The target was the spore protease YyaC.

Target sequence: MTELALNCRTDRPAISRIHIDDSLAAMKLATELYQRLSEADLEAGRRPIVLLCIGTDRSTGDALGPLVGSQLRRVGQNLFSVYGTLEEPVHATNLEQVITEIQVKYQNPYIIAVDACLGNPENIGYVNIVNGPLKPGAGVKKTLPAVGEMHITGVVNVGGFMEYMILQSTRLNIVMQIANVIADGLKQTIYNHKQAAAALDRRA

Starting minibinder: FLKIKVPKGFPSPLLYRILAHDQISIDNYNAGLETEDEKKMLRSQARAINESKELADYEVYEKGGKWYLRKL

Predicted complex (target, then binder):
């Protein structure tokens, strides 16, 4: 049981961990994202980038994704195509449909998945940036597809027994703090990308 | 995306280029501040750097409407 909730468990060098109390958390996240995206662009040329924020506000512990997505949807930007907001959540019941819509709409999309996770008590407040797909919803048995080429998770509470009740009782405050760090890091990535593009255009 | 090898602990590829005294990066960085949201983001980054114990050897400051980085 605890191991299934540990989607946030450590992995090889392809994982970065950043605590929201780090005064540089959003900047470190933006640096990790920028470097990983710059490497992906070399392979694909110009792959569309999709931000897929998974969750729902029907439970505070599951609201991380939609909170990030809603913040990014308010920014005037065209780097990320954003899916999953408080108004239009992406969760287990429609995840496969939304993935299909993305694949039809975009040619070879690079998907960044964002989701909450549960972990050990000492991991609460960590944001994890991981190469590779996210397997959504530890408690859902149906054959939900792994999604994305990169994912960002935030540890919102302890994993273990009765995780549905844990997600319902998770304090919104920690979820908001994590969401704000992730959203700020994504916004800084947008800014860093715009500045880099402007620099290339100005070179002789 | 611009390919830059960013040193460990430095949070911004573009600010790292300013630290490396790449004059082109400094000029382009300042010239690219078009919106109030972008200016607010830069100020937030500067504050985070200046308040950080990890980067205590550095200071980001504004002079004449342009942004600079120096090693203390």

All structures were modeled, and the effects on binding were estimated from them without any experimental test.

## Variant 1: N28D

We began in the binder's first helix with N28D, where Asn28 had rested against the target's Ala199 and Arg202. The variant gave about the same predicted affinity, so the starting design remained the running best. Aspartate made no lasting contact, but binder Asn30 picked up target Tyr191 and Gln195, perhaps compensating.

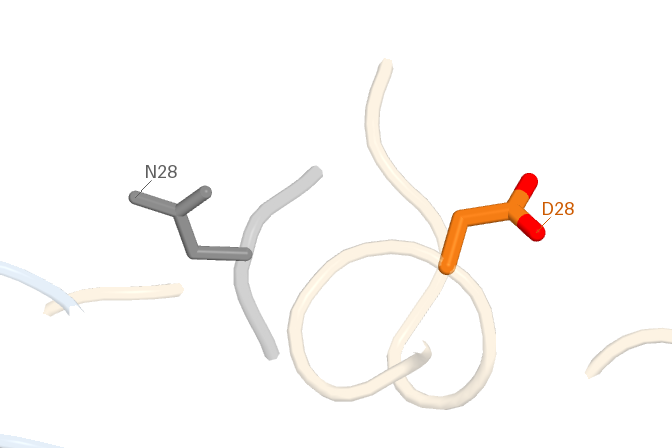
N28D, with the old binder laid onto the new pose, the old side chain gray and the new orange; target residues, blue elsewhere, were too distant to draw. Here and below, any dashes link polar atoms that lie close in one sampled model; the text follows the consensus of the predictions, so the two can differ.

## Variant 2: Q45V

In the second helix, Q45V replaced a glutamine that touched target Met27 and hydrogen-bonded to Gln188. Predicted binding went down, and the substitution was dropped. The complex could not be modeled confidently; short, branched valine plausibly lacked both the reach and the hydrogen-bonding amide.

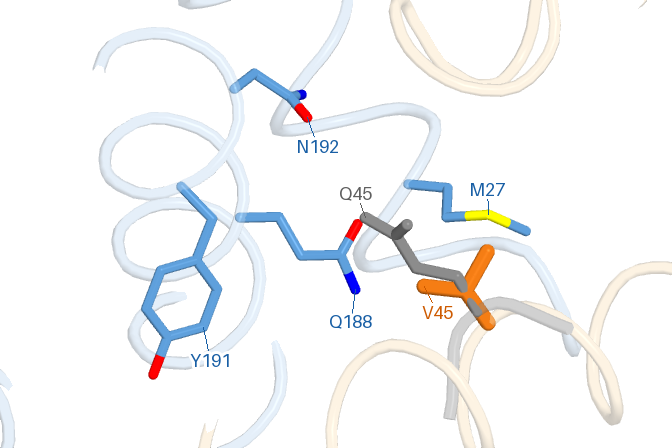
Q45V with target Met27, Gln188, Tyr191 and Asn192.

## Variant 3: L2G

L2G removed a loop leucine that lay against target Ala196 and Leu200 and made a backbone hydrogen bond to Tyr34. The modeled complex suggested little change in binding, and leucine stayed. Glycine held no stable contact, though a new salt bridge between binder Asp22 and target Arg203 may have offset that.

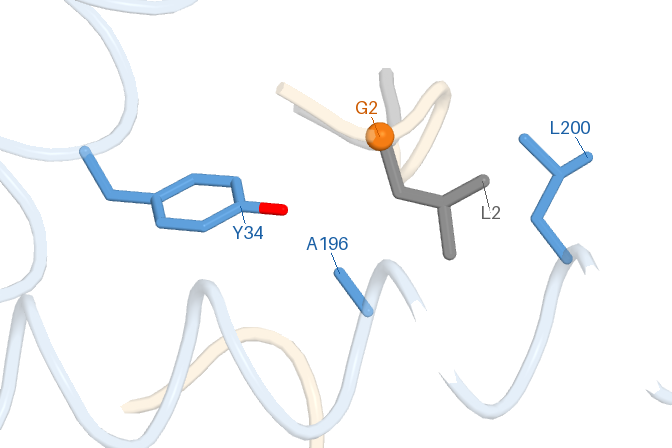
L2G with target Tyr34, Ala196 and Leu200.

## Variant 4: A31S/Q45F

A31S/Q45F changed a first-helix alanine grazing target Arg202, along with the glutamine facing target Met27 and Gln188. The pair appeared detrimental to predicted binding and was set aside. No reliable pose emerged. Neither substitution was isolated, but phenylalanine, like valine, removed the amide at position 45, making that the likelier cause.

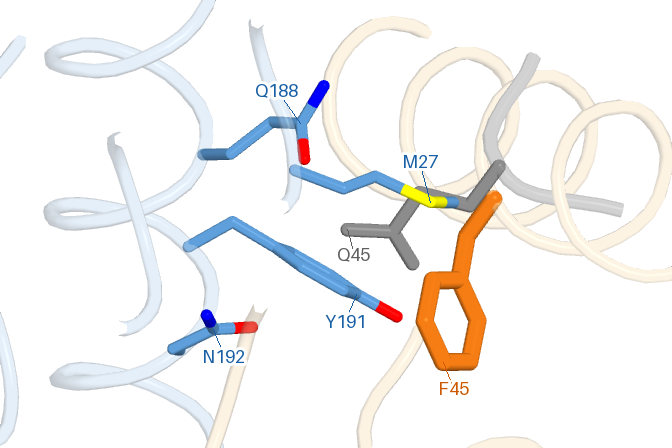
Q45F, with the variant laid onto the earlier pose, beside target Met27, Gln188, Tyr191 and Asn192.

## Variant 5: A31T

A31T enlarged that same alanine near target Arg202. Predicted affinity was maintained, and the running best stood. Threonine only brushed target Gln195 and Arg202, suggesting a peripheral position. Binder Glu34 and Leu42 gained contact with target Tyr191, without evident benefit.

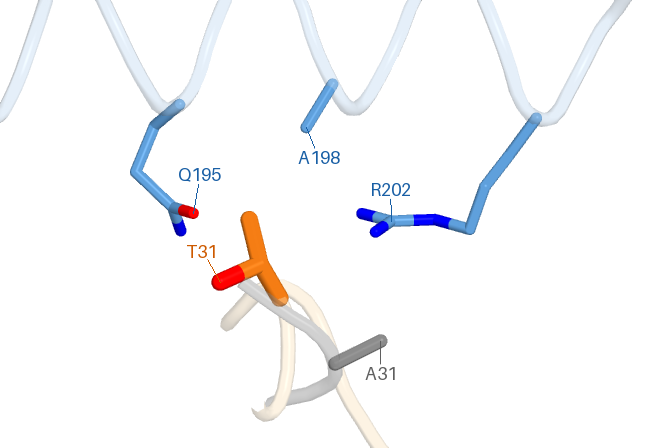
A31T with target Gln195, Ala198 and Arg202.

## Variant 6: L55M

L55M altered a loop leucine that leaned on target Leu24. Grafting it onto the running best left the modeled grip essentially unchanged, and it was not kept. Methionine only skimmed that leucine, so a snug fit there seemed dispensable.

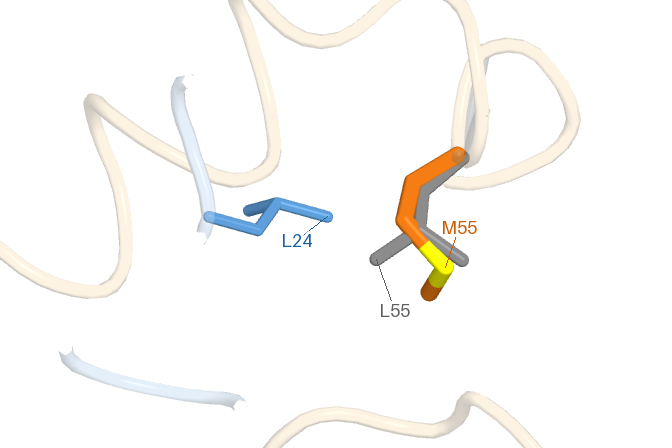
L55M with target Leu24.

## Variant 7: K3Q

K3Q took the charge off a loop residue lying against target Leu42. Predicted affinity came out level, and lysine stayed. Glutamine kept that contact, reached target Leu6 and hydrogen-bonded to Ser38. An exposed hydrogen bond competes with water, which might explain the lack of gain.

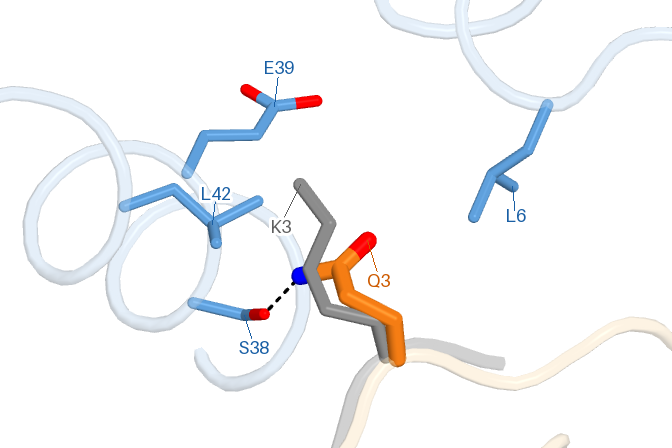
K3Q with target Leu6, Ser38, Glu39 and Leu42.

## Variant 8: E38D

E38D shortened a second-helix glutamate that sat against target Tyr191 and Lys194, forming a salt bridge with the lysine. Predicted binding went up sharply, and this became the running best.

Aspartate kept the salt bridge and the tyrosine contact, while the whole binder shifted. Its Leu14 left target Gln195 and settled against Lys28, Thr31 and Glu32, and its Pro11 lost a backbone hydrogen bond to target Thr31. Holding the same charge on a shorter side chain probably favored a better seating of the first helix.

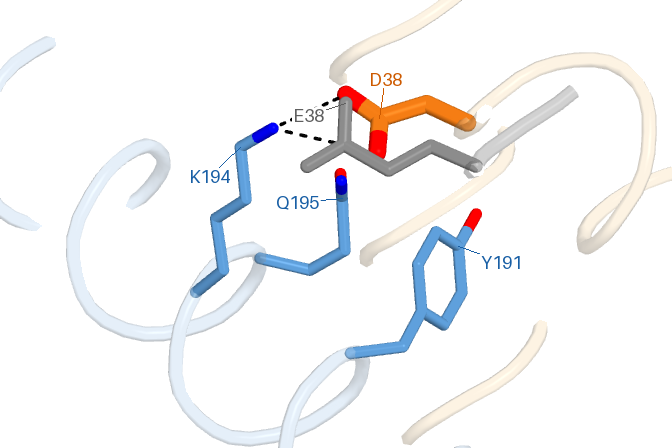
E38D with target Tyr191, Lys194 and Gln195.

## Variant 9: E51H

With Asp38 in place, E51H replaced a second-helix glutamate that scarcely reached target Ser23. The model suggested no real change in binding, and the running best held. Histidine was equally marginal, so the chemistry there probably mattered little.

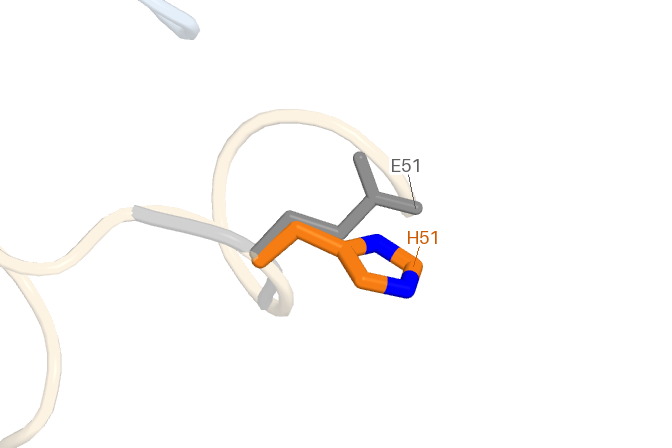
E51H, with no target residue near enough to draw.

## Variant 10: L14E/L42A

L14E/L42A changed two helical leucines: the first lay across target Lys28, Thr31 and Glu32, and the second grazed target Tyr191. Together they appeared inconsequential for predicted binding and were not adopted. Binder Glu14 formed a salt bridge with target Lys28, perhaps repaying the lost packing, while Ala42 stayed at the fringe.

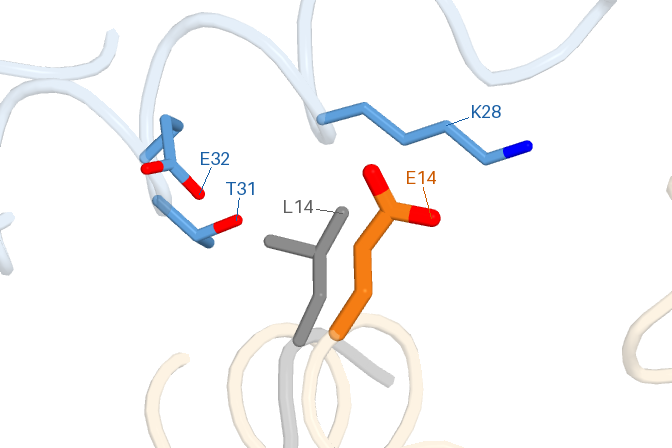
L14E with target Lys28, Thr31 and Glu32.

## Variant 11: N28Q

N28Q lengthened binder Asn28, which by now hydrogen-bonded to target Gln195, including its backbone, and to Arg202. Predicted affinity decreased steeply, so asparagine stayed.

Glutamine only brushed target Arg202 and Arg203, and the pose moved, pulling binder Leu14 from its contacts. The extra methylene apparently misplaced the amide. The earlier tolerance of N28D had come in the starting design, before these hydrogen bonds existed.

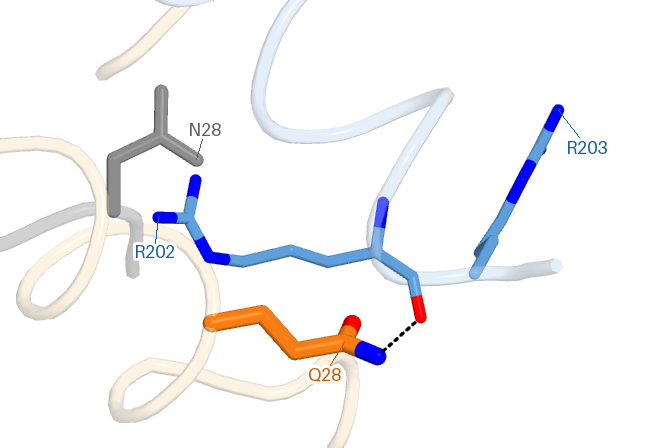
N28Q, with the old binder laid onto the new pose, beside target Arg202 and Arg203.

## Variant 12: K3H/N28H

K3H/N28H replaced that same hydrogen-bonding asparagine and the loop lysine, now only skimming target Ser38 and Leu42. Adding the pair greatly loosened the modeled grip, and it was discarded.

Binder His3 touched target Ser38. Binder His28 made a backbone hydrogen bond with target Gln195 and touched Ala199, but lost the bond to Arg202, and the binder's Leu14 was again displaced. The resemblance to N28Q pointed toward position 28, although K3H was never tested alone.

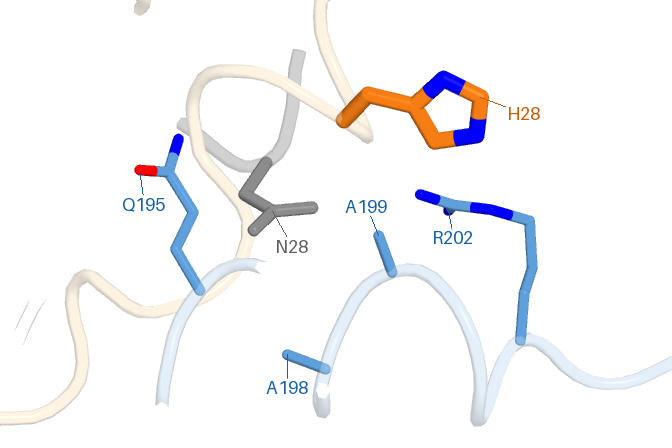
N28H with target Gln195, Ala198, Ala199 and Arg202.

## Variant 13: K3L/A48I

K3L/A48I put bulky hydrophobic residues at that lightly engaged lysine and at a second-helix alanine just reaching target Ser23, Leu24 and Met27. The variant roughly tied in predicted affinity, and neither substitution was retained. Binder Ile48 settled on target Met27, while binder Leu3 made only glancing contacts. Extra nonpolar surface at these edges seemed to offer little.

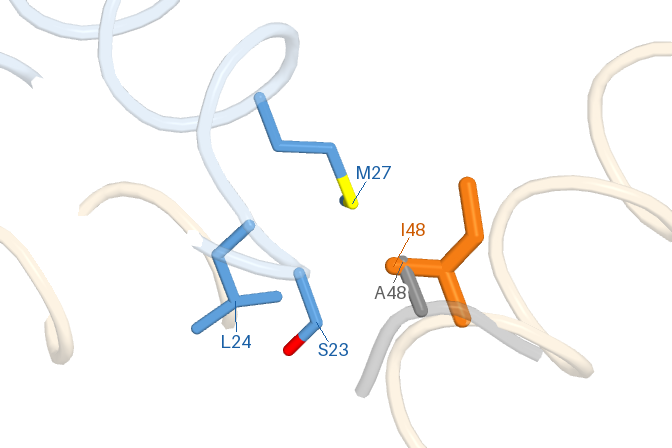
A48I with target Ser23, Leu24 and Met27.

## Variant 14: F1W/L42F

F1W/L42F enlarged the N-terminal phenylalanine, nestled among target Tyr34, Leu37, Ser38, Asp41 and His193, and the leucine grazing target Tyr191. Predicted binding went up, and both substitutions entered the running best.

Binder Trp1 gave up target Asp41, kept the other neighbors and added Ile49 and Leu79, whereas binder Phe42 remained peripheral. Fuller packing of a largely hydrophobic pocket by the bigger ring was a plausible explanation, but the two contributions were not separated.

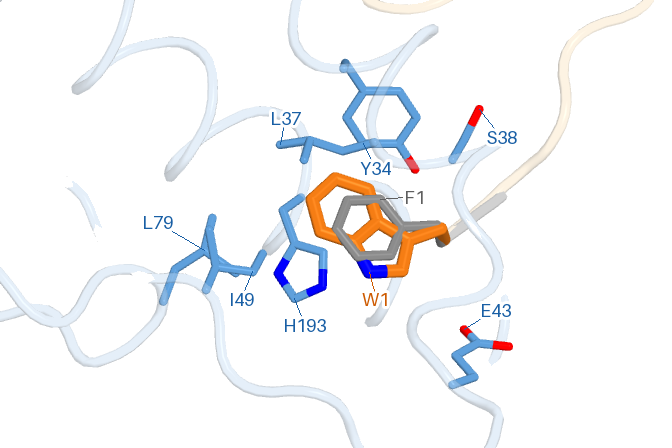
F1W with target Tyr34, Leu37, Ser38, Glu43, Ile49, Leu79 and His193.

## Variant 15: R17K

R17K preserved the charge of a first-helix arginine that lay along target Thr31 and Gln35, hydrogen-bonding to the latter. The modeled complex suggested much looser binding, and arginine stayed. Lysine found no lasting partner, and binder Trp1 lost touch with target Ile49. Arginine's reach and broad guanidinium group probably mattered more than charge alone.

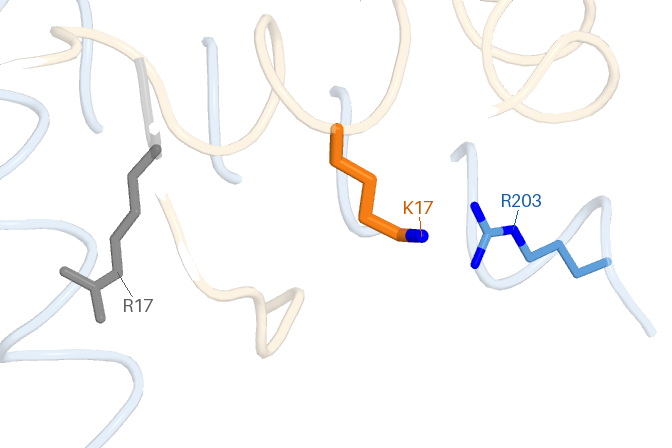
R17K, with the old binder laid onto the new pose, beside target Arg203.

## Variant 16: W1M

W1M removed the ring sitting among target Tyr34, Leu37, Ser38, Ile49, Leu79 and His193. It appeared highly detrimental to predicted binding and was rejected. There was no trustworthy pose to inspect, but slender, flexible methionine presumably could not anchor the site as either aromatic residue had.

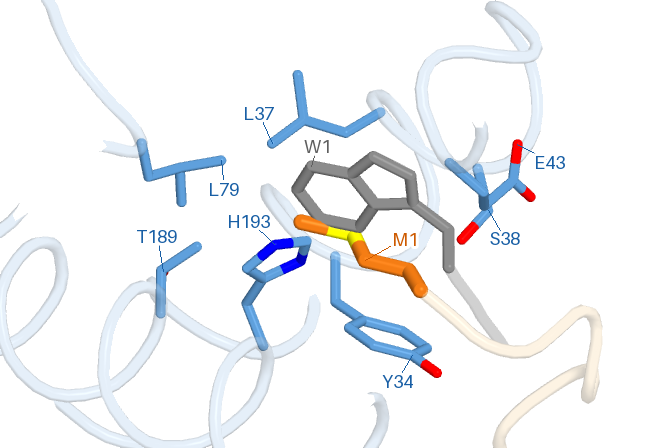
W1M with target Tyr34, Leu37, Ser38, Glu43, Leu79, Thr189 and His193.

## What the predictions favored

The overall best carried F1W/E38D/L42F. It had a confidently modeled interface and was predicted to bind far better than the start.

Final sequence: WLKIKVPKGFPSPLLYRILAHDQISIDNYNAGLETEDDKKMFRSQARAINESKELADYEVYEKGGKWYLRKL

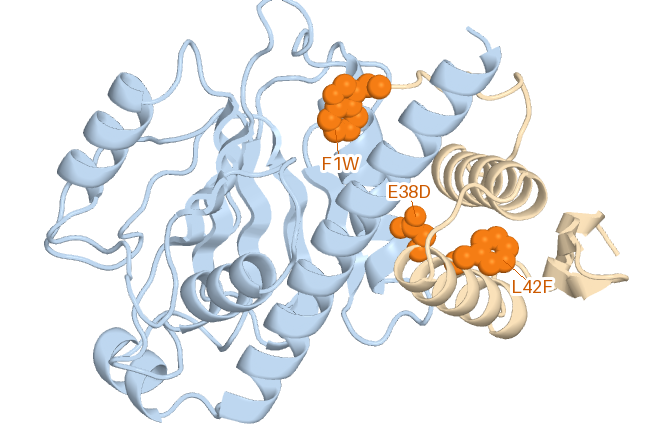
The final complex, with the target pale blue, the binder pale orange and the F1W/E38D/L42F side chains as orange spheres.

So what did YyaC want from a binder? The predictions favored a large aromatic residue at position 1, against target Tyr34, Leu37, Ile49 and Leu79. On the first helix, they favored arginine at 17 for target Gln35, and asparagine at 28 for target Gln195 and Arg202. On the second, they favored a short acid at 38 for target Lys194, and glutamine at 45 for target Met27 and Gln188.

Changes at binder positions 2, 3, 14, 31, 48, 51 and 55 brought no predicted gain. The things to avoid were losing the aromatic anchor, making position 45 hydrophobic, and assuming that similar side chains were interchangeable: at positions 17, 28 and 38, keeping the charge or amide while changing its reach moved predicted binding dramatically.